# Reading an antibody interface, substitution by substitution

The starting design is an antibody Fv modelled against a plasmid stabilization protein from Stenotrophomonas. All structures and binding effects here are computed, not measured.

Target: MAWGRQAIEDRARQLVSAFERAVTLPDPHLFAAALARDNAIESEGDALDGAALYRLDAIKGTFLYATRDGRYLIAYQRTGNDVHIDRVLPTRRHSDGI

Starting design: VH: DVQLQESGPGLVKPSQSLSLTCSVTGYSNPSNSDLNWIRQFPGNKLEWMGYIIIFGQVFYNPSLKNRVSITRDTSKNQFFLKLNSVTAEDTARYYCTREEGGFEYWGQGTLVTVSA VL: DIVMTQSQKFMSTSVGDRVSITCKASQNIEYEVAWYQQKPGQSPKLLIYSANKRDTGVPDRFTGSGSGTDFTLTINNMKSEDLADYFCQQEYNVLTTFGAGTKLELK

Backbone model:
């Protein structure tokens, strides 16, 4: 199990954006929610090592897993028993926080 | 600069299928963005029909999933909507939309009338 | 499904007024709301995204506010060109949904 650099940057970008939104709206609950969501993304991504259920079909060797809340797609590759997570993409544009 | 244009027949008979094309022109990378199909009914109600994501997978509105298919031809930078078994309730203006690089693009929309 | 409710279908206003259009989400959607303007014969035009960010070229008189479940689009110094339908949209999850719209009319 390995989280690729782009996937880590994707997750960090979401947290930075949530912090900015928590300050500017303002709504301090937004950052706490983003941290909880990132923990869920990490848990669901880490579970991909043993799980083949509830994933979308592979396209060009890349598998997609939609998070349980339907807000993110985890893009990953599987080589034998090894999983490499390439990206964490929002299902909608605004989830990136811009 | 990205531009979207919907095309297809304006009149479709009940029980037939409607087929629409979205042509994308200008600077665009079809593997970098989503393309949505959204329709607007008489009375202005907007309904999202589905979208095709950067990796080629398609998500559909559950209310339409048995009748709708969205496909693409990346070599022509074109996207397709097919809606089967249409009724008069499918009369609407059909739009394709795309978000790319923080910008949102809408086609002008194409009116499809379902009438005997 | 997340339901977006615009409780007022019509609003009467005058040029120069400050107008506030509201939208309520059926669940917490954090800040994942967009606002659109639509004039007769035109496609919807994005005004505001992420609750309070203006799209490029949108005049400063349009502002968005709110988070959680209650969102507001405010038009300061209403102009005749602002007479249109206004829709909110949630982008919290894949199944994006729209409010039914609010039509601004002259008194």

Residues are numbered sequentially along each chain, not by an antibody scheme.

The light chain lies against the target's helices, around Arg21, Leu25, Leu30 and Arg37, and reaches its loop residue Arg71. Heavy-chain CDR-H2 covers hydrophobic strand residues, including the target's Leu56, Ile59 and Leu64. Both chains meet the target loop carrying Arg92, Arg93 and His94.

Each candidate is built on and compared with the reference, the best design so far, which is initially the starting design.

## Light-chain Tyr31 to Leu and Leu95 to Lys

If we introduce this pair, should we expect the binder to improve?

Result: No, expect a decline. In the reference, Tyr31 rests on the target's Arg21, Leu25 and Leu30, while Leu95 only grazes its Arg92. The candidate cannot be placed reliably. Leucine may cover the helical patch less well, or lysine may be repelled by the arginine.

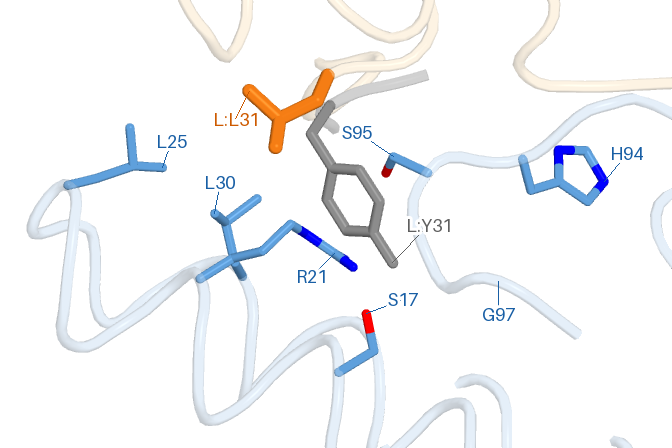
Light-chain Tyr31 to Leu near target Arg21, Leu25 and Leu30, with the old side chain gray, the new one orange and target residues blue. Throughout, dashed lines are the polar contacts of just the one model drawn; some don't hold up in repeat predictions, and the text doesn't count them.

## Heavy-chain Phe59 to Ile; light-chain Tyr31 to Phe and Tyr92 to Arg

Is this candidate predicted to bind the target worse?

Result: Yes, much worse. Phe59 normally covers the target's Leu56 and Leu73, and Tyr92 both packs against and hydrogen-bonds to its Arg71. No trustworthy pose emerges. Setting arginine against arginine is a plausible problem, though shrinking Phe59 or removing the Tyr31 hydroxyl could also contribute.

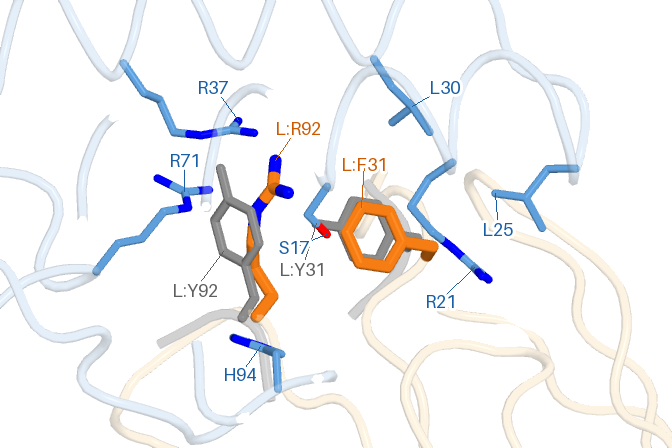
Light-chain Tyr31 to Phe and Tyr92 to Arg, with target Arg21, Leu25, Leu30 and Arg71.

## Light-chain Tyr92 to Ala, Val94 to Gln and Thr96 to Arg

Where does the prediction put this trio: stronger binder, weaker binder or no change?

Result: Much weaker binder. These CDR-L3 positions contact the target's Arg71, Thr91 and Arg92, respectively. The candidate's placement is uncertain, but alanine removes a broad packing surface, and the new arginine would bring positive charge toward an already positive loop.

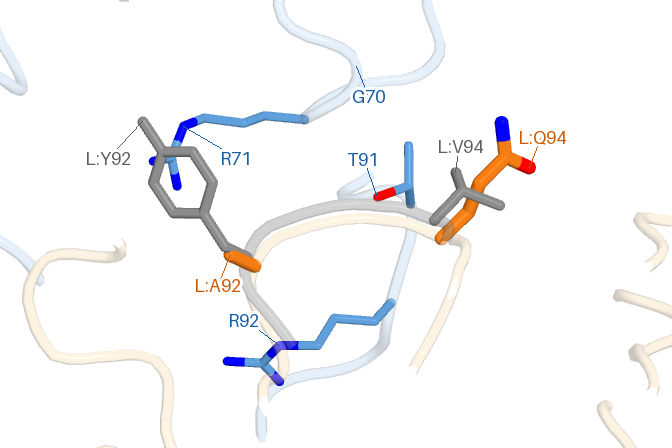
Light-chain Val94 to Gln and Tyr92 to Ala, with target Arg71, Thr91 and Arg92.

## Heavy-chain Phe55 to Tyr; light-chain Glu32 to Leu

Should we expect these two substitutions to help?

Result: Yes, improvement expected. Tyr55 keeps the old ring's contact with the target's Leu64. Position 32 trades a salt bridge with the target's Arg71 for packing against its His94. Light-chain Tyr31 and Ser50 also gain hydrogen bonds to the target's Ser95, and light-chain Tyr49 meets its Arg93.

A closer fit along this loop may outweigh the lost charge pair, though neither substitution is tested alone. This candidate becomes the reference.

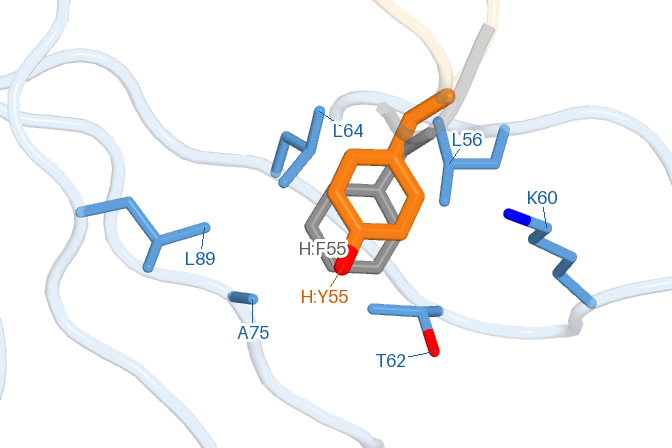
Heavy-chain Phe55 to Tyr among target Leu56, Thr62, Leu64 and Leu89.

## Heavy-chain Tyr51 to Phe and Tyr55 to Asp; light-chain Asn52 to Thr

Does the model expect this candidate to bind worse?

Result: Yes, far worse, with no dependable pose. Phenylalanine lacks the hydroxyl that lets Tyr51 hydrogen-bond to the target's Thr91 backbone. Aspartate puts a charge where a ring met the target's Leu64, and threonine may not reproduce Asn52's hydrogen bond to its Arg21. Any of these could be costly.

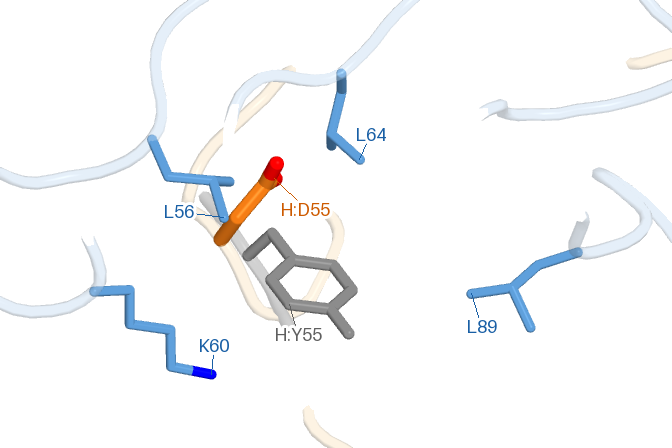
Heavy-chain Tyr55 to Asp, laid onto the reference pose, near target Leu56, Leu64 and Leu89.

## Light-chain Glu30 to Phe and Tyr92 to Phe

Stronger, weaker or unchanged: which bin does the prediction choose?

Result: Much weaker. In the reference, Glu30 forms salt bridges with the target's Arg37 and Arg71, which phenylalanine cannot do. Tyr92 loses its hydroxyl beside the same Arg71. Stripping polar partners from these arginines is a likely cause, although the candidate's own contacts cannot be established.

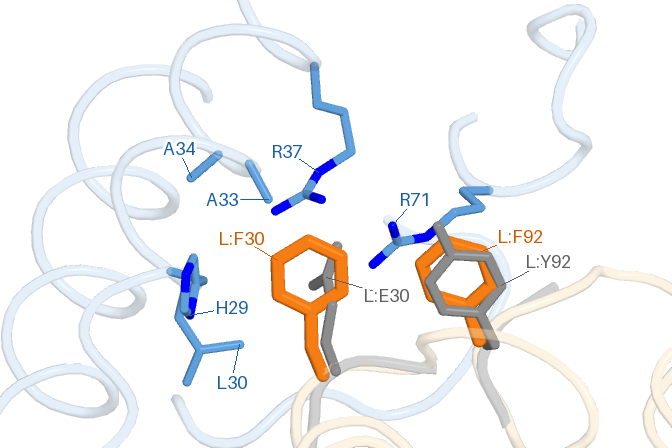
Light-chain Glu30 to Phe and Tyr92 to Phe, laid onto the reference pose, near target Leu30, Arg37 and Arg71.

## Heavy-chain Gln57 to Val and Glu100 to Tyr; light-chain Glu91 to Tyr

If we make these three changes, should we expect a better binder?

Result: Yes, improvement expected. Val57 retains contact with the target's Leu64 and adds its Asp57. Glu100 had no lasting partner, whereas Tyr100 lies against the target's Asp96 and Gly97. Tyr91 gives up a salt bridge with the target's Arg93, but spans Arg92, Arg93 and His94 and hydrogen-bonds to the His94 backbone.

Heavy-chain Glu99 switches its salt bridge from the target's Arg93 to Arg92, and heavy-chain Glu104 loses its own with Arg93. Broader packing appears to compensate. All three substitutions enter the reference.

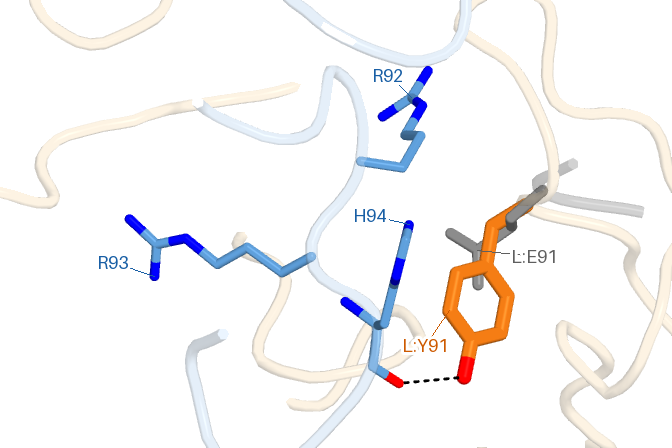
Light-chain Glu91 to Tyr beside target Arg92, Arg93 and His94.

## Heavy-chain Leu35 to Trp; light-chain Tyr92 to His and Thr96 to Val

Is this variant predicted to bind worse?

Result: Yes, worse. Position 35 makes no sustained target contact either way, and Val96 touches the target's Arg92 as threonine did. His92 still meets the target's Arg71, but hydrogen-bonds through its side chain instead of its backbone. Meanwhile, light-chain Tyr91 loses its hold on the target's Arg93 and His94 backbone, suggesting an indirect loosening along the loop.

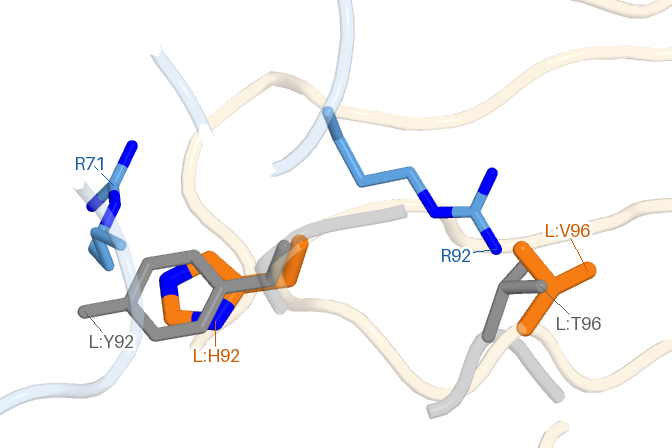
Light-chain Tyr92 to His and Thr96 to Val, with target Arg71 and Arg92.

## Heavy-chain Asn32 to Glu, Asp34 to Ala and Asn36 to Glu

Sort this candidate by predicted binding: stronger, weaker or no change?

Result: Much weaker. Glu36 replaces a hydrogen bond to the target's Arg92 with salt bridges to Arg92 and Arg93. However, Ala34 forfeits aspartate's bridge to Arg93, and Glu32 finds no steady partner. Heavy-chain Trp48, Val57 and Phe59 lose contact with the target's Arg92, Leu64 and Leu73, respectively. The longer glutamate at 36 may gain its charge pairs at the expense of nearby packing.

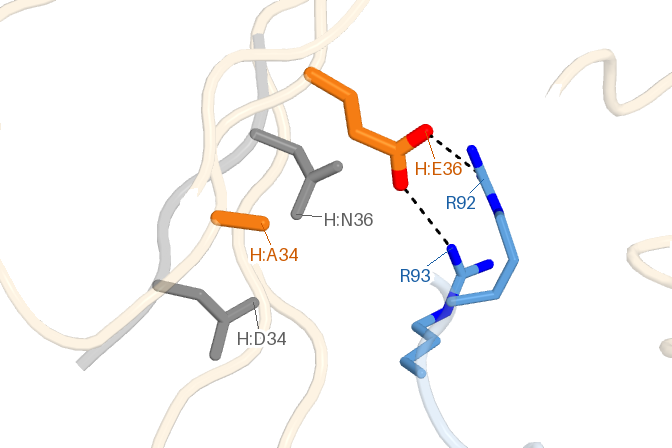
Heavy-chain Asn36 to Glu and Asp34 to Ala beside target Arg92 and Arg93.

## Heavy-chain Ile53 to Val; light-chain Tyr31 to Thr and Tyr92 to Gln

Should we expect an improvement from this set?

Result: No, expect a steep decline. Ile53 only brushes the target's Leu73, but the two tyrosines cover its helical patch and Arg71. Losing both rings seems the likelier explanation, though the model offers no reliable placement to check it against.

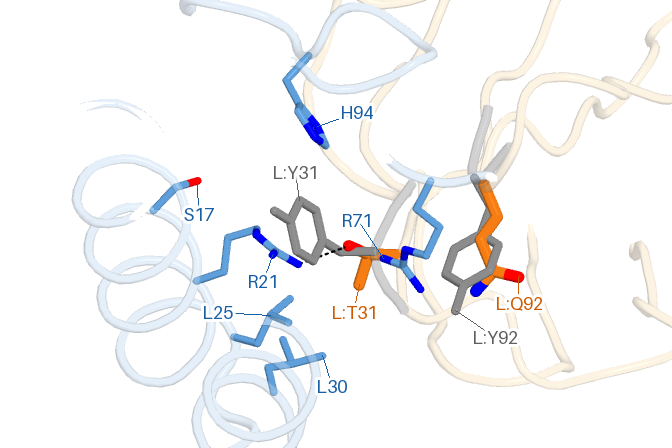
Light-chain Tyr31 to Thr and Tyr92 to Gln, with target Arg21, Leu25, Leu30 and Arg71.

## Heavy-chain Asn32 to Glu; light-chain Ala51 to Leu

Will this pair bind worse in the model?

Result: Yes, worse. Glu32 makes no steady contact where asparagine skimmed the target's Arg93. Leu51 presses on the target's Leu25, which alanine scarcely reached, but light-chain Tyr31 and Asn52 lose that same residue. Light-chain Ser50 also drops a hydrogen bond to the target's Arg21. The added bulk may be pushing its neighbors off the helix.

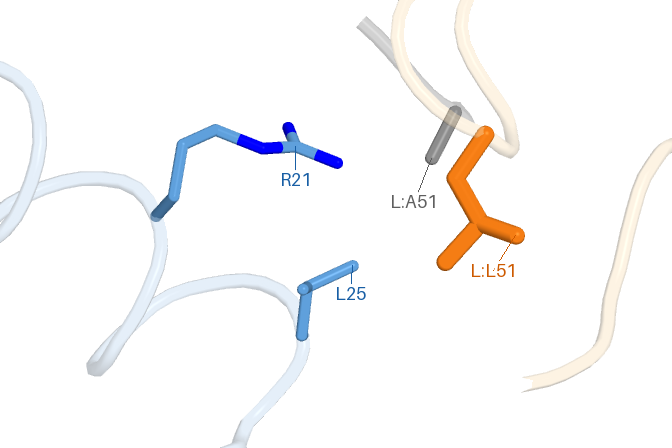
Light-chain Ala51 to Leu near target Arg21 and Leu25.

## Heavy-chain Asn36 to Glu and Ile53 to Asn; light-chain Tyr92 to His

Is the predicted bin stronger binder, weaker binder or no change?

Result: Much weaker binder. Glu36 forms a salt bridge with the target's Arg92, His92 adds a hydrogen bond to its Arg71, and position 53 stays peripheral. Yet the pose shifts. Heavy-chain Trp48 and Glu99 stop packing against the target's Arg92, and heavy-chain Tyr55 trades its Ile59 for Leu89. Both candidates with Glu36 lose the Trp48 contact, hinting that glutamate disturbs this pocket.

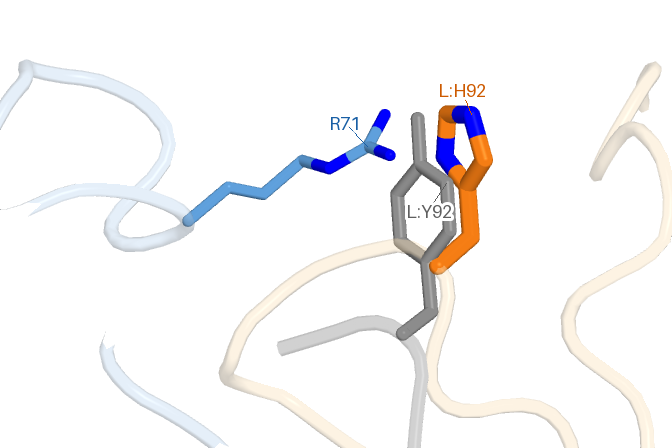
Light-chain Tyr92 to His beside target Arg71.

## Heavy-chain Asp34 to Tyr and Tyr100 to Thr; light-chain Tyr49 to Phe

If we introduce these three, should we expect the binder to improve?

Result: Yes, improvement expected. Tyr34 exchanges a salt bridge with the target's Arg93 for packing on Arg92 and Arg93, plus a hydrogen bond to the Pro90 backbone. Thr100 gives up the target's Gly97 but makes backbone-to-backbone hydrogen bonds with its Ser95 and Asp96. Phe49 keeps touching that Ser95 while losing a hydrogen bond to Asp96.

The new bonds to the target's backbone may anchor the loop more firmly. The trio is carried into the reference.

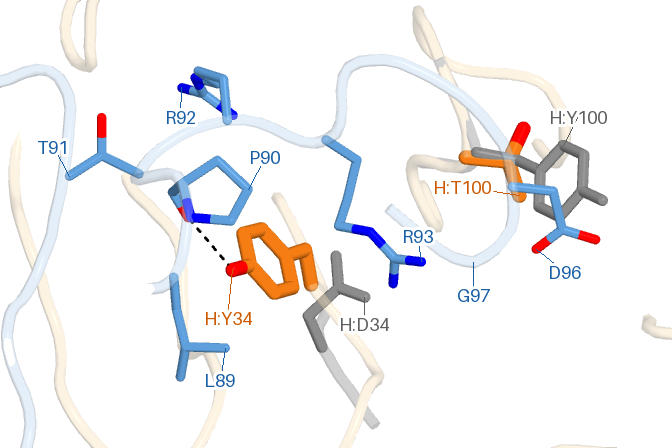
Heavy-chain Tyr100 to Thr and Asp34 to Tyr, with target Pro90, Arg92, Arg93 and Asp96.

## Light-chain Tyr31 to Trp and Asn52 to Gln

Is this candidate expected to bind worse?

Result: Yes, worse. Trp31 keeps the target's Arg21 and Leu30 but swaps Leu25 for Ala18. Gln52 still touches the target's Leu25 but loses the hydrogen bond to Arg21, and light-chain Ser50 and Lys53 each lose a contact with that arginine too. Larger side chains seem to upset the network around it.

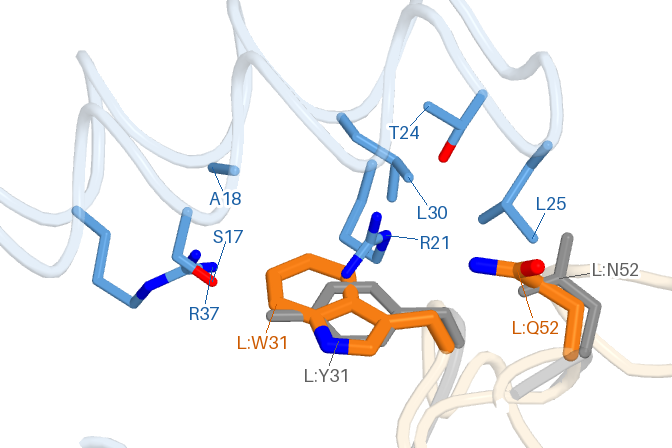
Light-chain Tyr31 to Trp and Asn52 to Gln, with target Ala18, Arg21, Leu25 and Leu30.

## Heavy-chain Tyr34 to Asp; light-chain Asn52 to Asp and Lys53 to Arg

Which bin does the model pick here: stronger, weaker or no change?

Result: Weaker. Asp34 regains the salt bridge with the target's Arg93 but surrenders tyrosine's packing and its bond to the Pro90 backbone. Asp52 bridges to the target's Arg21 while losing Leu25, and Arg53 behaves like lysine. Heavy-chain Ile54, Tyr55 and Thr100 also lose packing. Two new charge pairs apparently do not repay the lost fit.

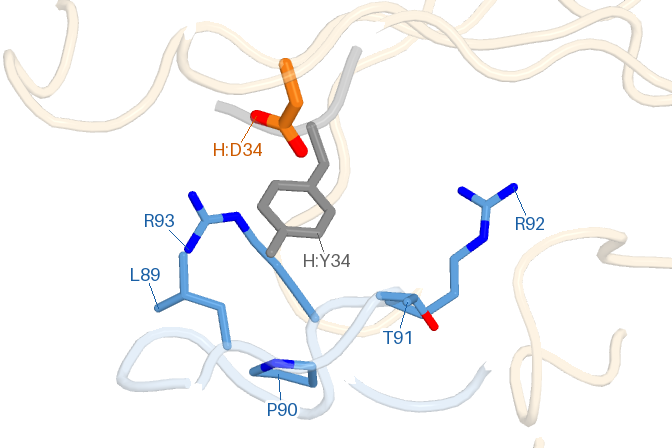
Heavy-chain Tyr34 to Asp beside target Pro90, Arg92 and Arg93.

## What this target wants

The best design carries heavy-chain Tyr34, Tyr55, Val57 and Thr100 with light-chain Leu32, Phe49 and Tyr91. It is predicted to bind far better than the start, with a confidently modelled interface.

Final design: VH: DVQLQESGPGLVKPSQSLSLTCSVTGYSNPSNSYLNWIRQFPGNKLEWMGYIIIYGVVFYNPSLKNRVSITRDTSKNQFFLKLNSVTAEDTARYYCTRETGGFEYWGQGTLVTVSA VL: DIVMTQSQKFMSTSVGDRVSITCKASQNIEYLVAWYQQKPGQSPKLLIFSANKRDTGVPDRFTGSGSGTDFTLTINNMKSEDLADYFCQQYYNVLTTFGAGTKLELK

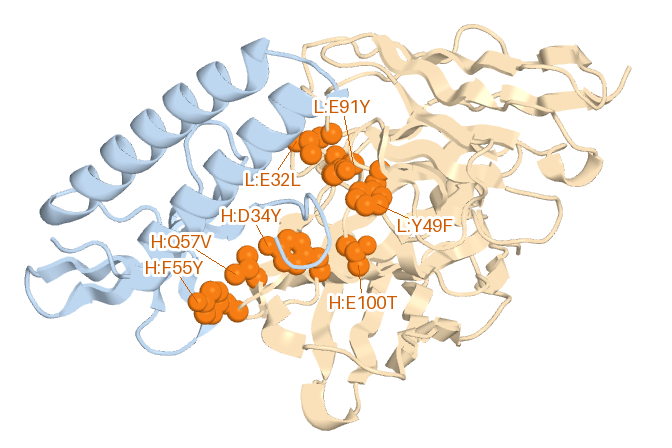
The whole final complex, with the target pale blue, the binder pale orange and side chains that differ from the start as orange spheres.

Because substitutions came in groups, the preferences at individual positions are inferences. Along the target's Pro90 to Asp96 loop, the predictions favor packing and hydrogen bonds to the backbone. That means aromatic rings at heavy-chain 34 and 51 and light-chain 91, leucine at light-chain 32, and threonine at heavy-chain 100. Heavy-chain Asn36, Trp48 and Glu99 surround the target's Arg92.

Over the target's strands, they favor the largely hydrophobic heavy-chain Tyr55, Val57 and Phe59. Toward its helices and Arg71, they favor keeping light-chain Glu30 acidic, Asn52 short and neutral, and tyrosines at 31 and 92. Every candidate that replaces either tyrosine declines.

The predictions discourage extra bulk at light-chain 31, 51 and 52, positive charge in CDR-L3, and acidic residues at heavy-chain 36 or 55. Despite the target's many arginines, they tend to favor a close fit over an extra salt bridge.